# A minibinder for the Dictyosteliales prespore-specific protein

Target, prespore-specific protein (possibly a single domain): MLTFKQLKETEKDFTVDENKFRVAPSNETLMETVKNLEAKNHRVSVVENEADALNLLLNEIPKGSEVMCASSCTIDEIGFKKIYFSDDSPFVNVHKKILALPADKQADARKDALTSQYFLSSVTAISKTGNVYVADASGTRVGGFTAAKNLIIVSGYNKIVDSDELAVQRTEQFCLPCESVRARWAYKVPGSMIQNLLGMKHGAPNKHHIILIKKLLGY

Starting binder, 65 residues: SEDDAEDDADLNALQKAGSPEEVIEAFKEKFERLKKRYSEEFAAKRTRELILMYLYEVTEKNFAN

In silico complex, binder last:
């Protein structure tokens, strides 16, 4: 999967405000964001790096669990994808089950996968006020966020923004342009679109976990 | 690792490829490199894993943040 650096190298005229929307927060902003997330019943773990995030993620999910992992630059960058698709994977890979179906059956099977035991995804923004934002073009992220039995969010702290208004702006002015480069590069289409935008205002601490990494990851 | 970085570069190049024939030829080439470097058993296993990761990345048309 293309990294953010590689996305910029793919299209020379491509620009986004990375100095606004892809920066490390101050320690004060990080601490306030975590406090506000926890006050809204999000379970939050702050880790220093990709290896610590991967170890935490692998220890969270019981062996033999059914896992639906949404395609994510962030989750790929921590090294989860290679474990998830390995023949020696400790998890039941829902994508392997879907890909084994006839092509005309796969779309419905992806909808059924939204209620998996574990749904793994990144996000488009985290507001300092303690809200989590995700977008999709077809319902496959918003559906998993709301319907999965357990939700694990994996995010670099570069997705923290000062307000809910800025979270919507990050989604529309940063994430959508980046995803549109990937869409042009991978699917040969003009760009992506936001069909759905979810603002998750409260967590469920027994079902939801946010792994927040002190690194610049994904977009 | 260097192997992981090579695999990532190969998967990204395959997503750029314009035809199924180009993708098939690239996976055959990858298999032969792995077979020469390691073994036929390892090459078959790793190439299968890479094919599944390729299909995953090209069939999930959604935000990859």
């Amino acid at each position: 999967m293309l990294t953010f650096k590689q996305l910029k190298e793919t299209e020379k005229d491509f620009t986004v405000d990375e100095n606004k929307f892809r920066v490390a927060p101050s320690n004060e902003t990080l601490m306030e964001t975590v406090k506000n997330l926890e006050a809204k019943n999000h379970r939050v773990s702050v880790v220093e790096n990709e290896a610590d995030a991967l170890n935490l993620l692998l220890n969270e999910i019981p062996k033999g669990s059914e896992v639906m992992c949404a395609s994510s630059c962030t989750i790929d960058e921590i090294g989860f994808k290679k474990i998830y698709f390995s023949d020696d994977s400790p998890f039941v890979n829902v994508h392997k089950k879907i890909l084994a179906l006839p092509a005309d059956k796969q779309a419905d099977a992806r909808k059924d996968a939204l209620t998996s035991q574990y749904f793994l995804s990144s996000v488009t923004a985290i507001s300092k006020t303690g809200n989590v934002y995700v977008a999709d073009a077809s319902g496959t992220r918003v559906g998993g966020f709301t319907a999965a039995k357990n939700l694990i969010i994996v995010s670099g702290y570069n997705k923290i923004v000062d307000s809910d208004e800025l979270a919507v702006q990050r989604t529309e002015q940063f994430c959508l342009p980046c995803e549109s480069v990937r869409a042009r590069w991978a699917y040969k289409v003009p760009g992506s679109m936001i069909q759905n935008l979810l603002g998750m205002k409260h967590g469920a601490p027994n079902k939801h976990h946010i792994i927040l990494i002190k690194k610049l990851l994904g977009y | 690792s260097e192997d992981d970085a090579e695999d990532d570069a190969d998967l990204n190049a395959l997503q750029k490829a314009g035809s199924p024939e180009e993708v098939i030829e690239a996976f055959k080439e990858k298999f032969e490199r792995l077979k020469k470097r390691y073994s036929e058993e390892f090459a078959a296993k790793r190439t299968r894993e890479l094919i599944l990761m390729y299909l995953y990345e090209v069939t999930e048309k959604n935000f990859a943040n």

The binder meets the target with two helices and a tail. Helix 1 lies near the target's N-terminus and Trp185, while helix 3 crosses target Lys81, Phe85 and Leu99. The tail, binder residues 60 to 65, runs past target Ser71 and the loop from Asp136 to Thr140.

All structures and outcomes here are computed predictions, not measurements. Each design mutates the parent, the best binder so far, and is compared with it.

## 1. Glu57→Asp

Glu57→Asp, in helix 3, is predicted to leave the stability of the complex about the same. The shorter acid keeps the salt bridge to target Lys81. It gives up contact with target Met1 and Tyr187, but no longer sits close to the like charge of target Asp76, so the effects may cancel. The parent stays.

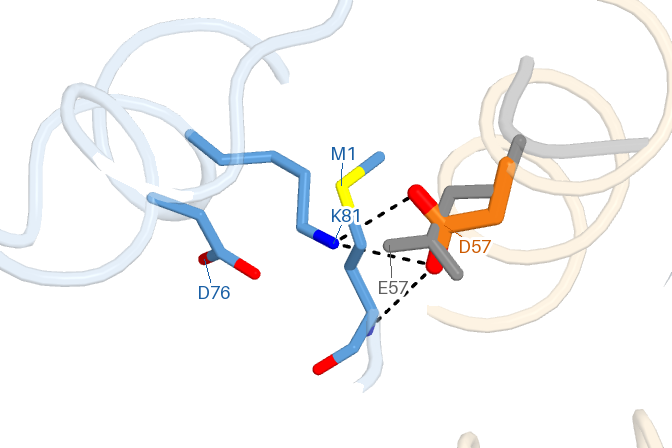
Glu57→Asp, with the old side chain in gray, the new one in orange, and target Met1, Asp76 and Lys81 in blue. Only one of the repeated predictions is pictured each time, with dashes for its possible hydrogen bonds; the text goes by what most predictions agree on, which may be fewer bonds.

## 2. Arg48→Met/Leu55→Ile

The helix 3 pair Arg48→Met/Leu55→Ile is predicted to destabilize the complex. Arg48 forms a salt bridge with target Asp87, whereas methionine finds no lasting partner. Ile55 rests on target Leu99, as leucine does. The lost charge pair is a plausible cause, though neither mutation is tested alone. Both are dropped.

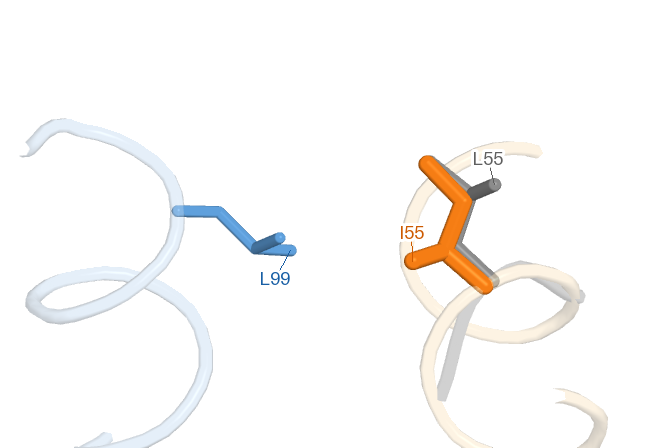
Leu55→Ile beside target Leu99.

## 3. Gln15→Tyr/Val58→Thr

Together, Gln15→Tyr in helix 1 and Val58→Thr in helix 3 are predicted to stabilize the complex. Gln15 touches only target Trp185. Tyrosine also covers target Leu2 and Ala186, and its backbone hydrogen-bonds to target Lys188. Val58 merely grazes target Tyr187, while threonine settles against target Ala186. Fuller coverage of this largely nonpolar patch may explain the gain, but the credit cannot be divided. This design becomes the parent.

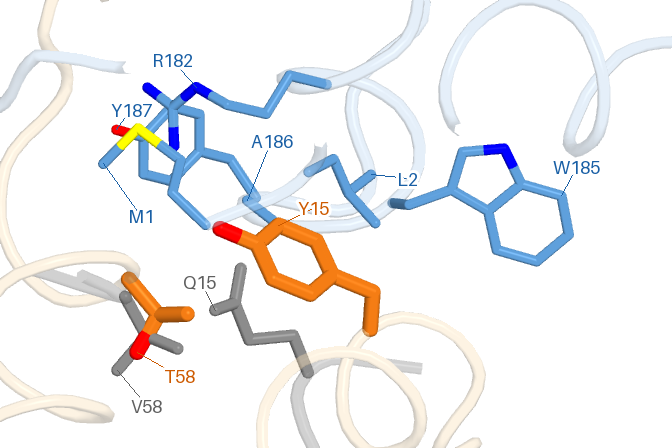
Gln15→Tyr/Val58→Thr near target Leu2, Trp185, Ala186 and Tyr187.

## 4. Asn62→Ile

In the tail, Asn62→Ile is predicted to destabilize the complex strongly. Both residues lie against target Ser71, and isoleucine adds a backbone hydrogen bond to target Arg182, so the local contacts do not explain the loss. A branched, nonpolar side chain may suit these polar surroundings poorly. Asn62 stays.

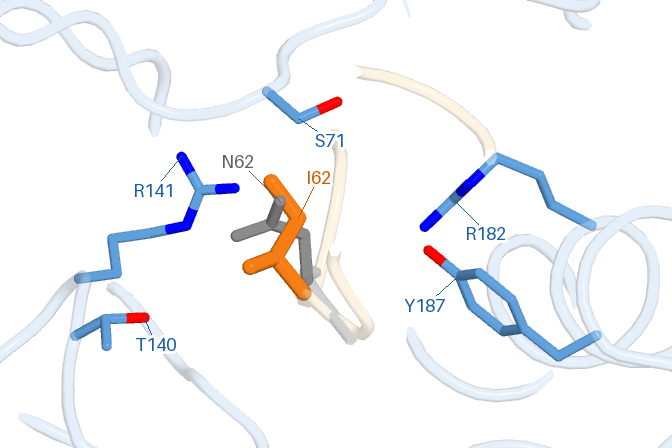
Asn62→Ile among target Ser71, Thr140, Arg141, Arg182 and Tyr187.

## 5. Ala5→Lys

With Ala5→Lys, predicted stability is essentially unchanged. Neither side chain makes a persistent contact with the target from this early position in helix 1, so the new charge appears to have nothing to act on. The mutation is not kept.

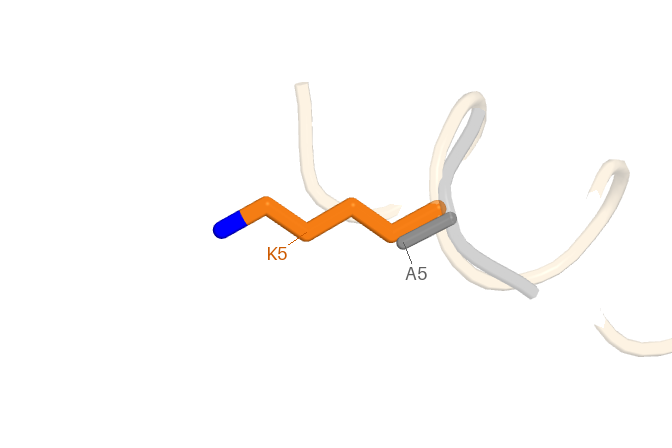
Ala5→Lys, with no target residue close enough to be drawn.

## 6. Phe63→Tyr

Phe63→Tyr is predicted to destabilize the complex greatly. The parent's phenylalanine fills a pocket lined by target Thr124, Ala135, Asp136, Cys175, Leu176, Glu179 and Ile194, and its backbone hydrogen-bonds to target Arg141. Tyrosine only brushes target Asp136, Ala137, Glu179 and Ser192. The pocket probably lacks room or a partner for the hydroxyl, leaving the ring unseated. Phe63 remains.

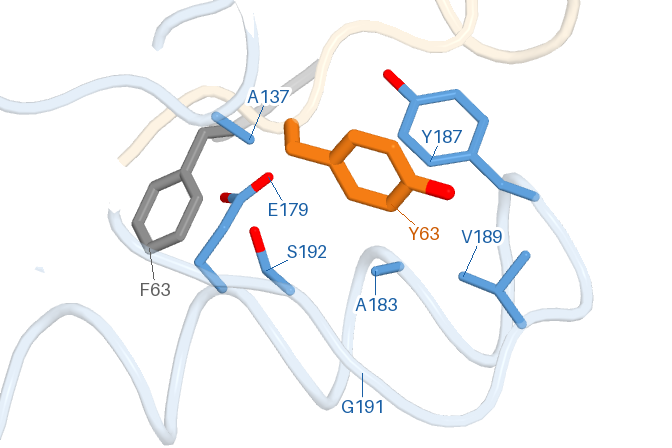
Phe63→Tyr near target Ala137, Glu179, Tyr187 and Ser192, with the old binder laid onto the new pose.

## 7. Leu52→Phe/Tyr56→Phe

Leu52→Phe/Tyr56→Phe, both in helix 3, is predicted to destabilize the complex. Phe52 keeps leucine's contacts with target Phe85 and Lys96 and adds target Leu99. Phe56 still lies against target Ser71, Phe85 and His95, but loses target Lys81 and the hydroxyl's hydrogen bonds to the backbone of target Cys69, Ala70 and Ser71. Those bonds are the likelier loss, although the larger residue at 52 may contribute. Neither mutation is kept.

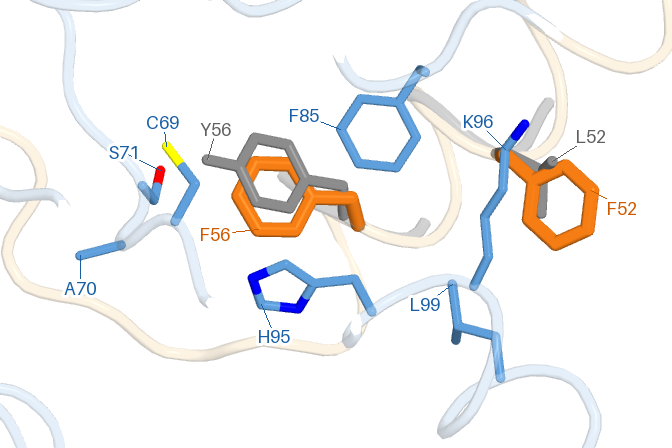
Leu52→Phe/Tyr56→Phe with target Cys69, Ala70, Ser71, Phe85, His95, Lys96 and Leu99.

## 8. Glu57→Gln/Asn65→Asp

Combining Glu57→Gln with Asn65→Asp is predicted to destabilize the complex severely. Glutamine reduces the salt bridge with target Lys81 to a neutral hydrogen bond. At the binder's C-terminus, Asp65 gains a salt bridge to target Lys159 and bonds to target Cys73 and Thr74, but loses asparagine's hydrogen bonds to the backbone of target Val123 and Tyr219. Either mutation could be responsible, and the parent stands.

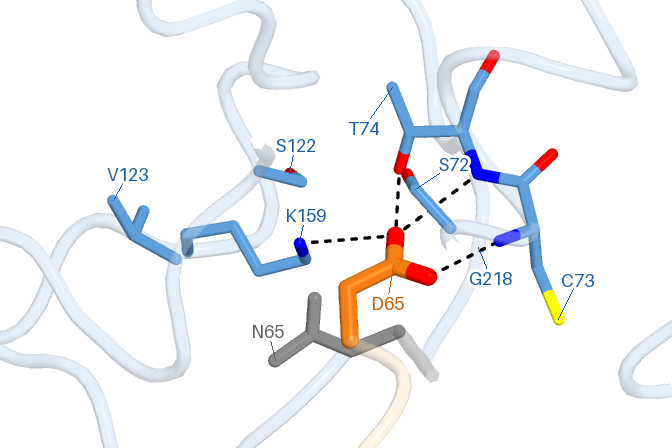
Asn65→Asp among target Ser72, Cys73, Thr74, Val123 and Lys159.

## 9. Glu60→Gln/Phe63→Leu

Two tail mutations, Glu60→Gln/Phe63→Leu, are predicted to destabilize the complex substantially. Gln60 loses the salt bridge to target Arg110 and instead meets target Ser71 and His95. Leu63 reaches most of the phenylalanine pocket, but lacks the contact with target Thr124 and the backbone bond to target Arg141. Lost charge and a looser fit are both plausible and cannot be separated here. The pair is discarded.

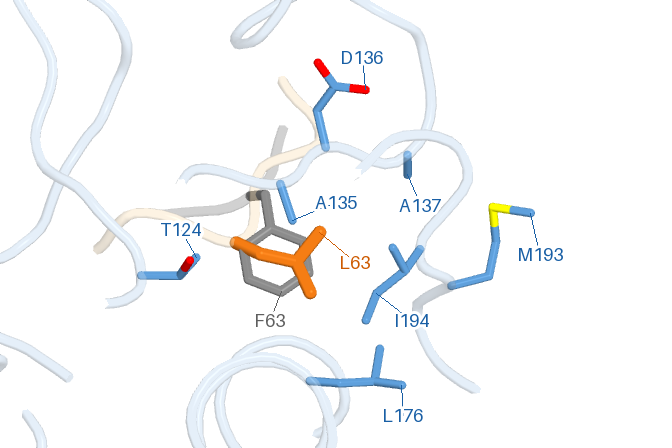
Phe63→Leu with target Thr124, Ala135, Asp136, Leu176 and Ile194.

## 10. Leu52→Met

Leu52→Met is predicted to destabilize the complex sharply. Leucine sits between target Phe85 and Lys96, while methionine keeps Phe85 and trades Lys96 for Leu99. A flexible chain may fill this spot less snugly, but so small a shift does not account for the size of the loss. Leu52 stays.

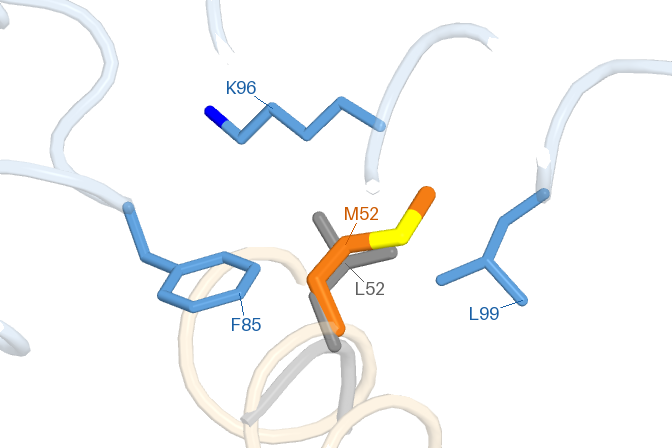
Leu52→Met beside target Phe85, Lys96 and Leu99.

## 11. Glu49→Tyr

For Glu49→Tyr, in helix 3, the prediction is a large destabilization. Glutamate touches target Ser86 and hydrogen-bonds to the backbone of target Asp87, despite their like charges. Tyrosine lies on target Phe85 and Ser86 without that bond, and the salt bridge from binder Lys45 to target Asp88 also disappears. This loop seems to reward polar pairing more than added ring surface. Glu49 is retained.

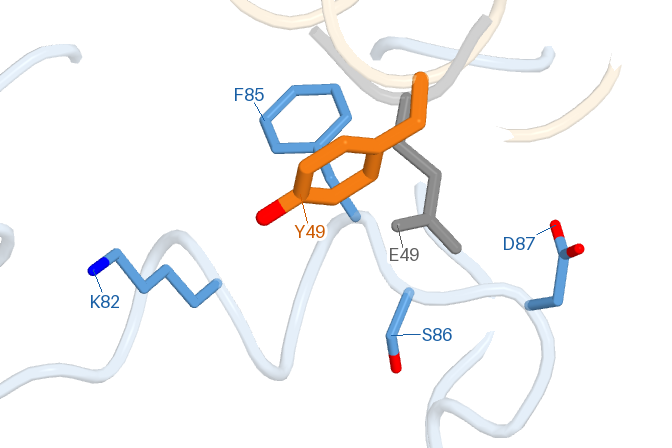
Glu49→Tyr next to target Lys82, Phe85, Ser86 and Asp87.

## 12. Ala64→Leu

Ala64→Leu, in the tail, is predicted to destabilize the complex heavily. Alanine tucks against target Met1 and Arg182, with backbone bonds to target Glu179 and Tyr219. Leucine instead contacts target Thr124, Ala135, Cys175 and Glu179, and its backbone bonds to target Arg141. These are binder Phe63's partners in the parent, which suggests that leucine competes for the pocket and shifts the tail. Ala64 stays.

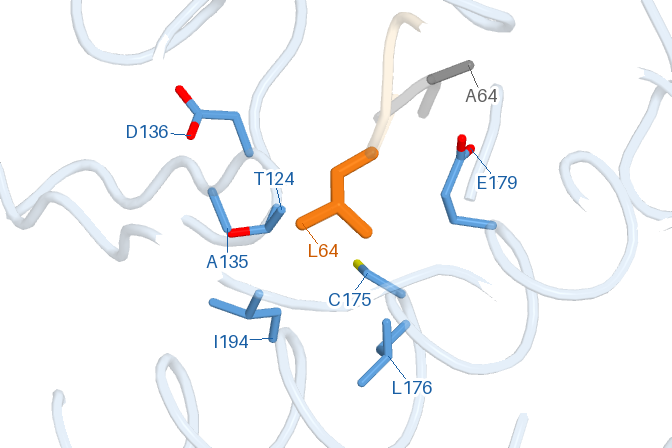
Ala64→Leu among target Thr124, Ala135, Cys175, Leu176 and Glu179.

## 13. Asn65→Asp

On its own, Asn65→Asp is predicted to destabilize the complex. Aspartate again pairs with target Lys159 and bonds to target Ser72, Cys73 and Thr74, while leaving target Val123 and Tyr219. Unlike asparagine, it cannot donate a side-chain hydrogen bond, and a second carboxylate at the chain end may be costly to bury. The loss is milder than in design 8, implying that Glu57→Gln adds a penalty there. The parent is unchanged.

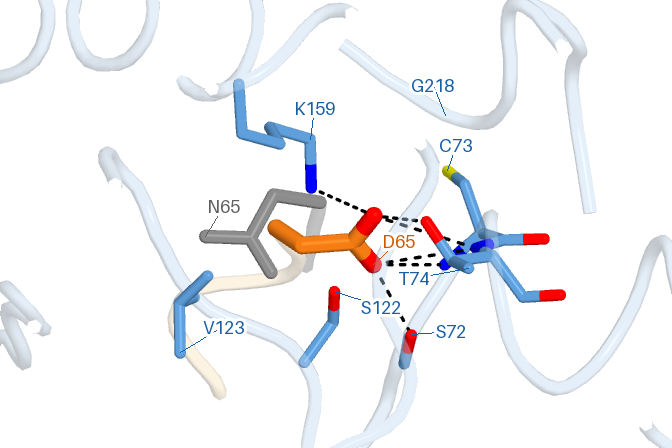
Asn65→Asp with target Ser72, Cys73, Thr74, Val123 and Lys159.

## 14. Tyr15→Trp/Glu57→Leu

Tyr15→Trp/Glu57→Leu is predicted to destabilize the complex drastically. No reliable binding pose emerges, so the new contacts are unknown. Leucine cannot reproduce glutamate's salt bridge to target Lys81, and tryptophan may be too bulky for tyrosine's place on target Leu2, Trp185 and Ala186. Both explanations are conjecture, and neither mutation is kept.

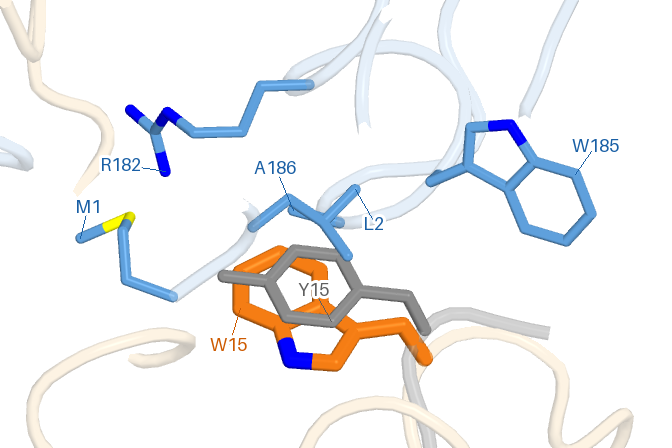
Tyr15→Trp near target Met1, Leu2, Arg182, Trp185 and Ala186.

## 15. Asn62→Asp

Asn62→Asp is predicted to stabilize the complex. The parent's asparagine only rests on target Ser71. Aspartate hydrogen-bonds to the backbone of target Ala137, Ser138 and Thr140 and to the Ser138 and Thr140 side chains, and lies against target Arg141. Binder Glu60 also gains a salt bridge to that arginine. The loop appears to cradle a carboxylate well enough to outweigh nearby target Asp136, an arrangement unavailable to isoleucine in design 4. This design becomes the parent.

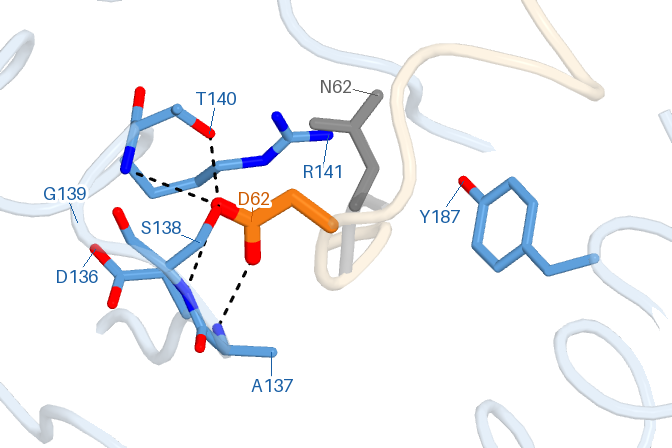
Asn62→Asp against target Asp136, Ala137, Ser138, Thr140 and Arg141.

## 16. Asn65→Asp

In the new parent, Asn65→Asp is again predicted to destabilize the complex. Asparagine here touches target Ser122 and Val123. Aspartate moves to target Ser72, Cys73, Thr74 and Tyr219 and forms its salt bridge with target Lys159. Meanwhile, binder Glu60 loses its salt bridge to target Arg141 and a hydrogen bond to target Ser71, so the local gains may come at the expense of the rest of the tail. Asn65 stays.

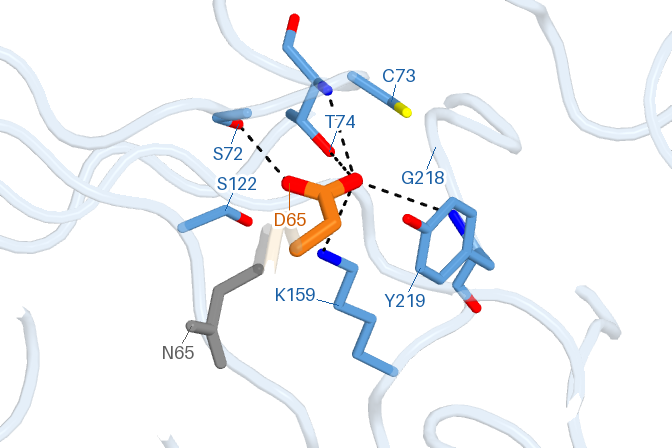
Asn65→Asp among target Ser72, Thr74, Ser122, Lys159 and Tyr219.

## 17. Glu60→Asp

Shortening a tail acid, Glu60→Asp, is predicted to stabilize the complex. Aspartate keeps the hydrogen bonds to target Ser71 and the salt bridge to target Arg141, adding packing against Ser71 and a backbone bond to target Arg182. Binder Asp62 and Asn65 gain backbone bonds to target Arg141 and Tyr219, respectively. The shorter chain probably lets the tail sit closer while preserving its charge. The mutation is carried forward.

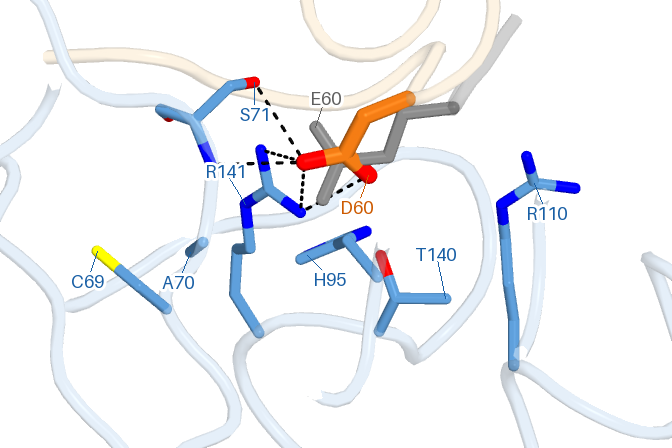
Glu60→Asp beside target Ala70, Ser71, Arg110 and Arg141.

## The best design and what the target favors

Design 17 is the best overall, carrying Gln15→Tyr/Val58→Thr/Glu60→Asp/Asn62→Asp. Its complex is predicted to be far more stable than the starting one, and its interface is modelled with confidence.

Final binder: SEDDAEDDADLNALYKAGSPEEVIEAFKEKFERLKKRYSEEFAAKRTRELILMYLYETTDKDFAN

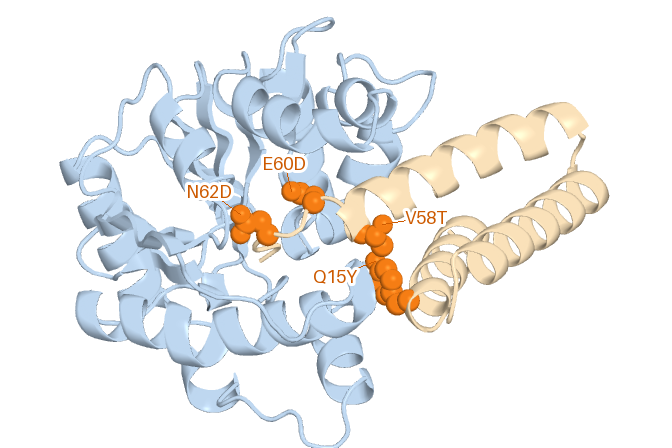
The final complex, with the target in pale blue, the binder in pale orange, and side chains that differ from the start as orange spheres.

In the binder's tail, the predictions favor short acids at 60 and 62, facing target Ser71, Arg141 and the Ala137 to Thr140 loop. They favor phenylalanine at 63 for the pocket around target Leu176 and Ile194, a small residue at 64 and neutral asparagine at 65. Isoleucine at 62, tyrosine at 63, leucine at 64 and aspartate at 65 are each disfavored.

Along helix 3, they favor Glu49 beside the target's Asp87 loop over tyrosine, and Leu52 on target Phe85 over methionine. Either acid serves at 57, opposite target Lys81. Arg48's salt bridge and Tyr56's hydroxyl also look worth keeping, though that evidence comes from paired mutations. Tyr15 and Thr58 are favored as a pair on the patch around target Trp185 and Ala186, while position 5 appears to matter little.

Overall, the predictions favor side chains of closely fitting size that preserve the existing polar pairings. Extra bulk is generally disfavored at snug positions, and a new salt bridge does not guarantee a gain.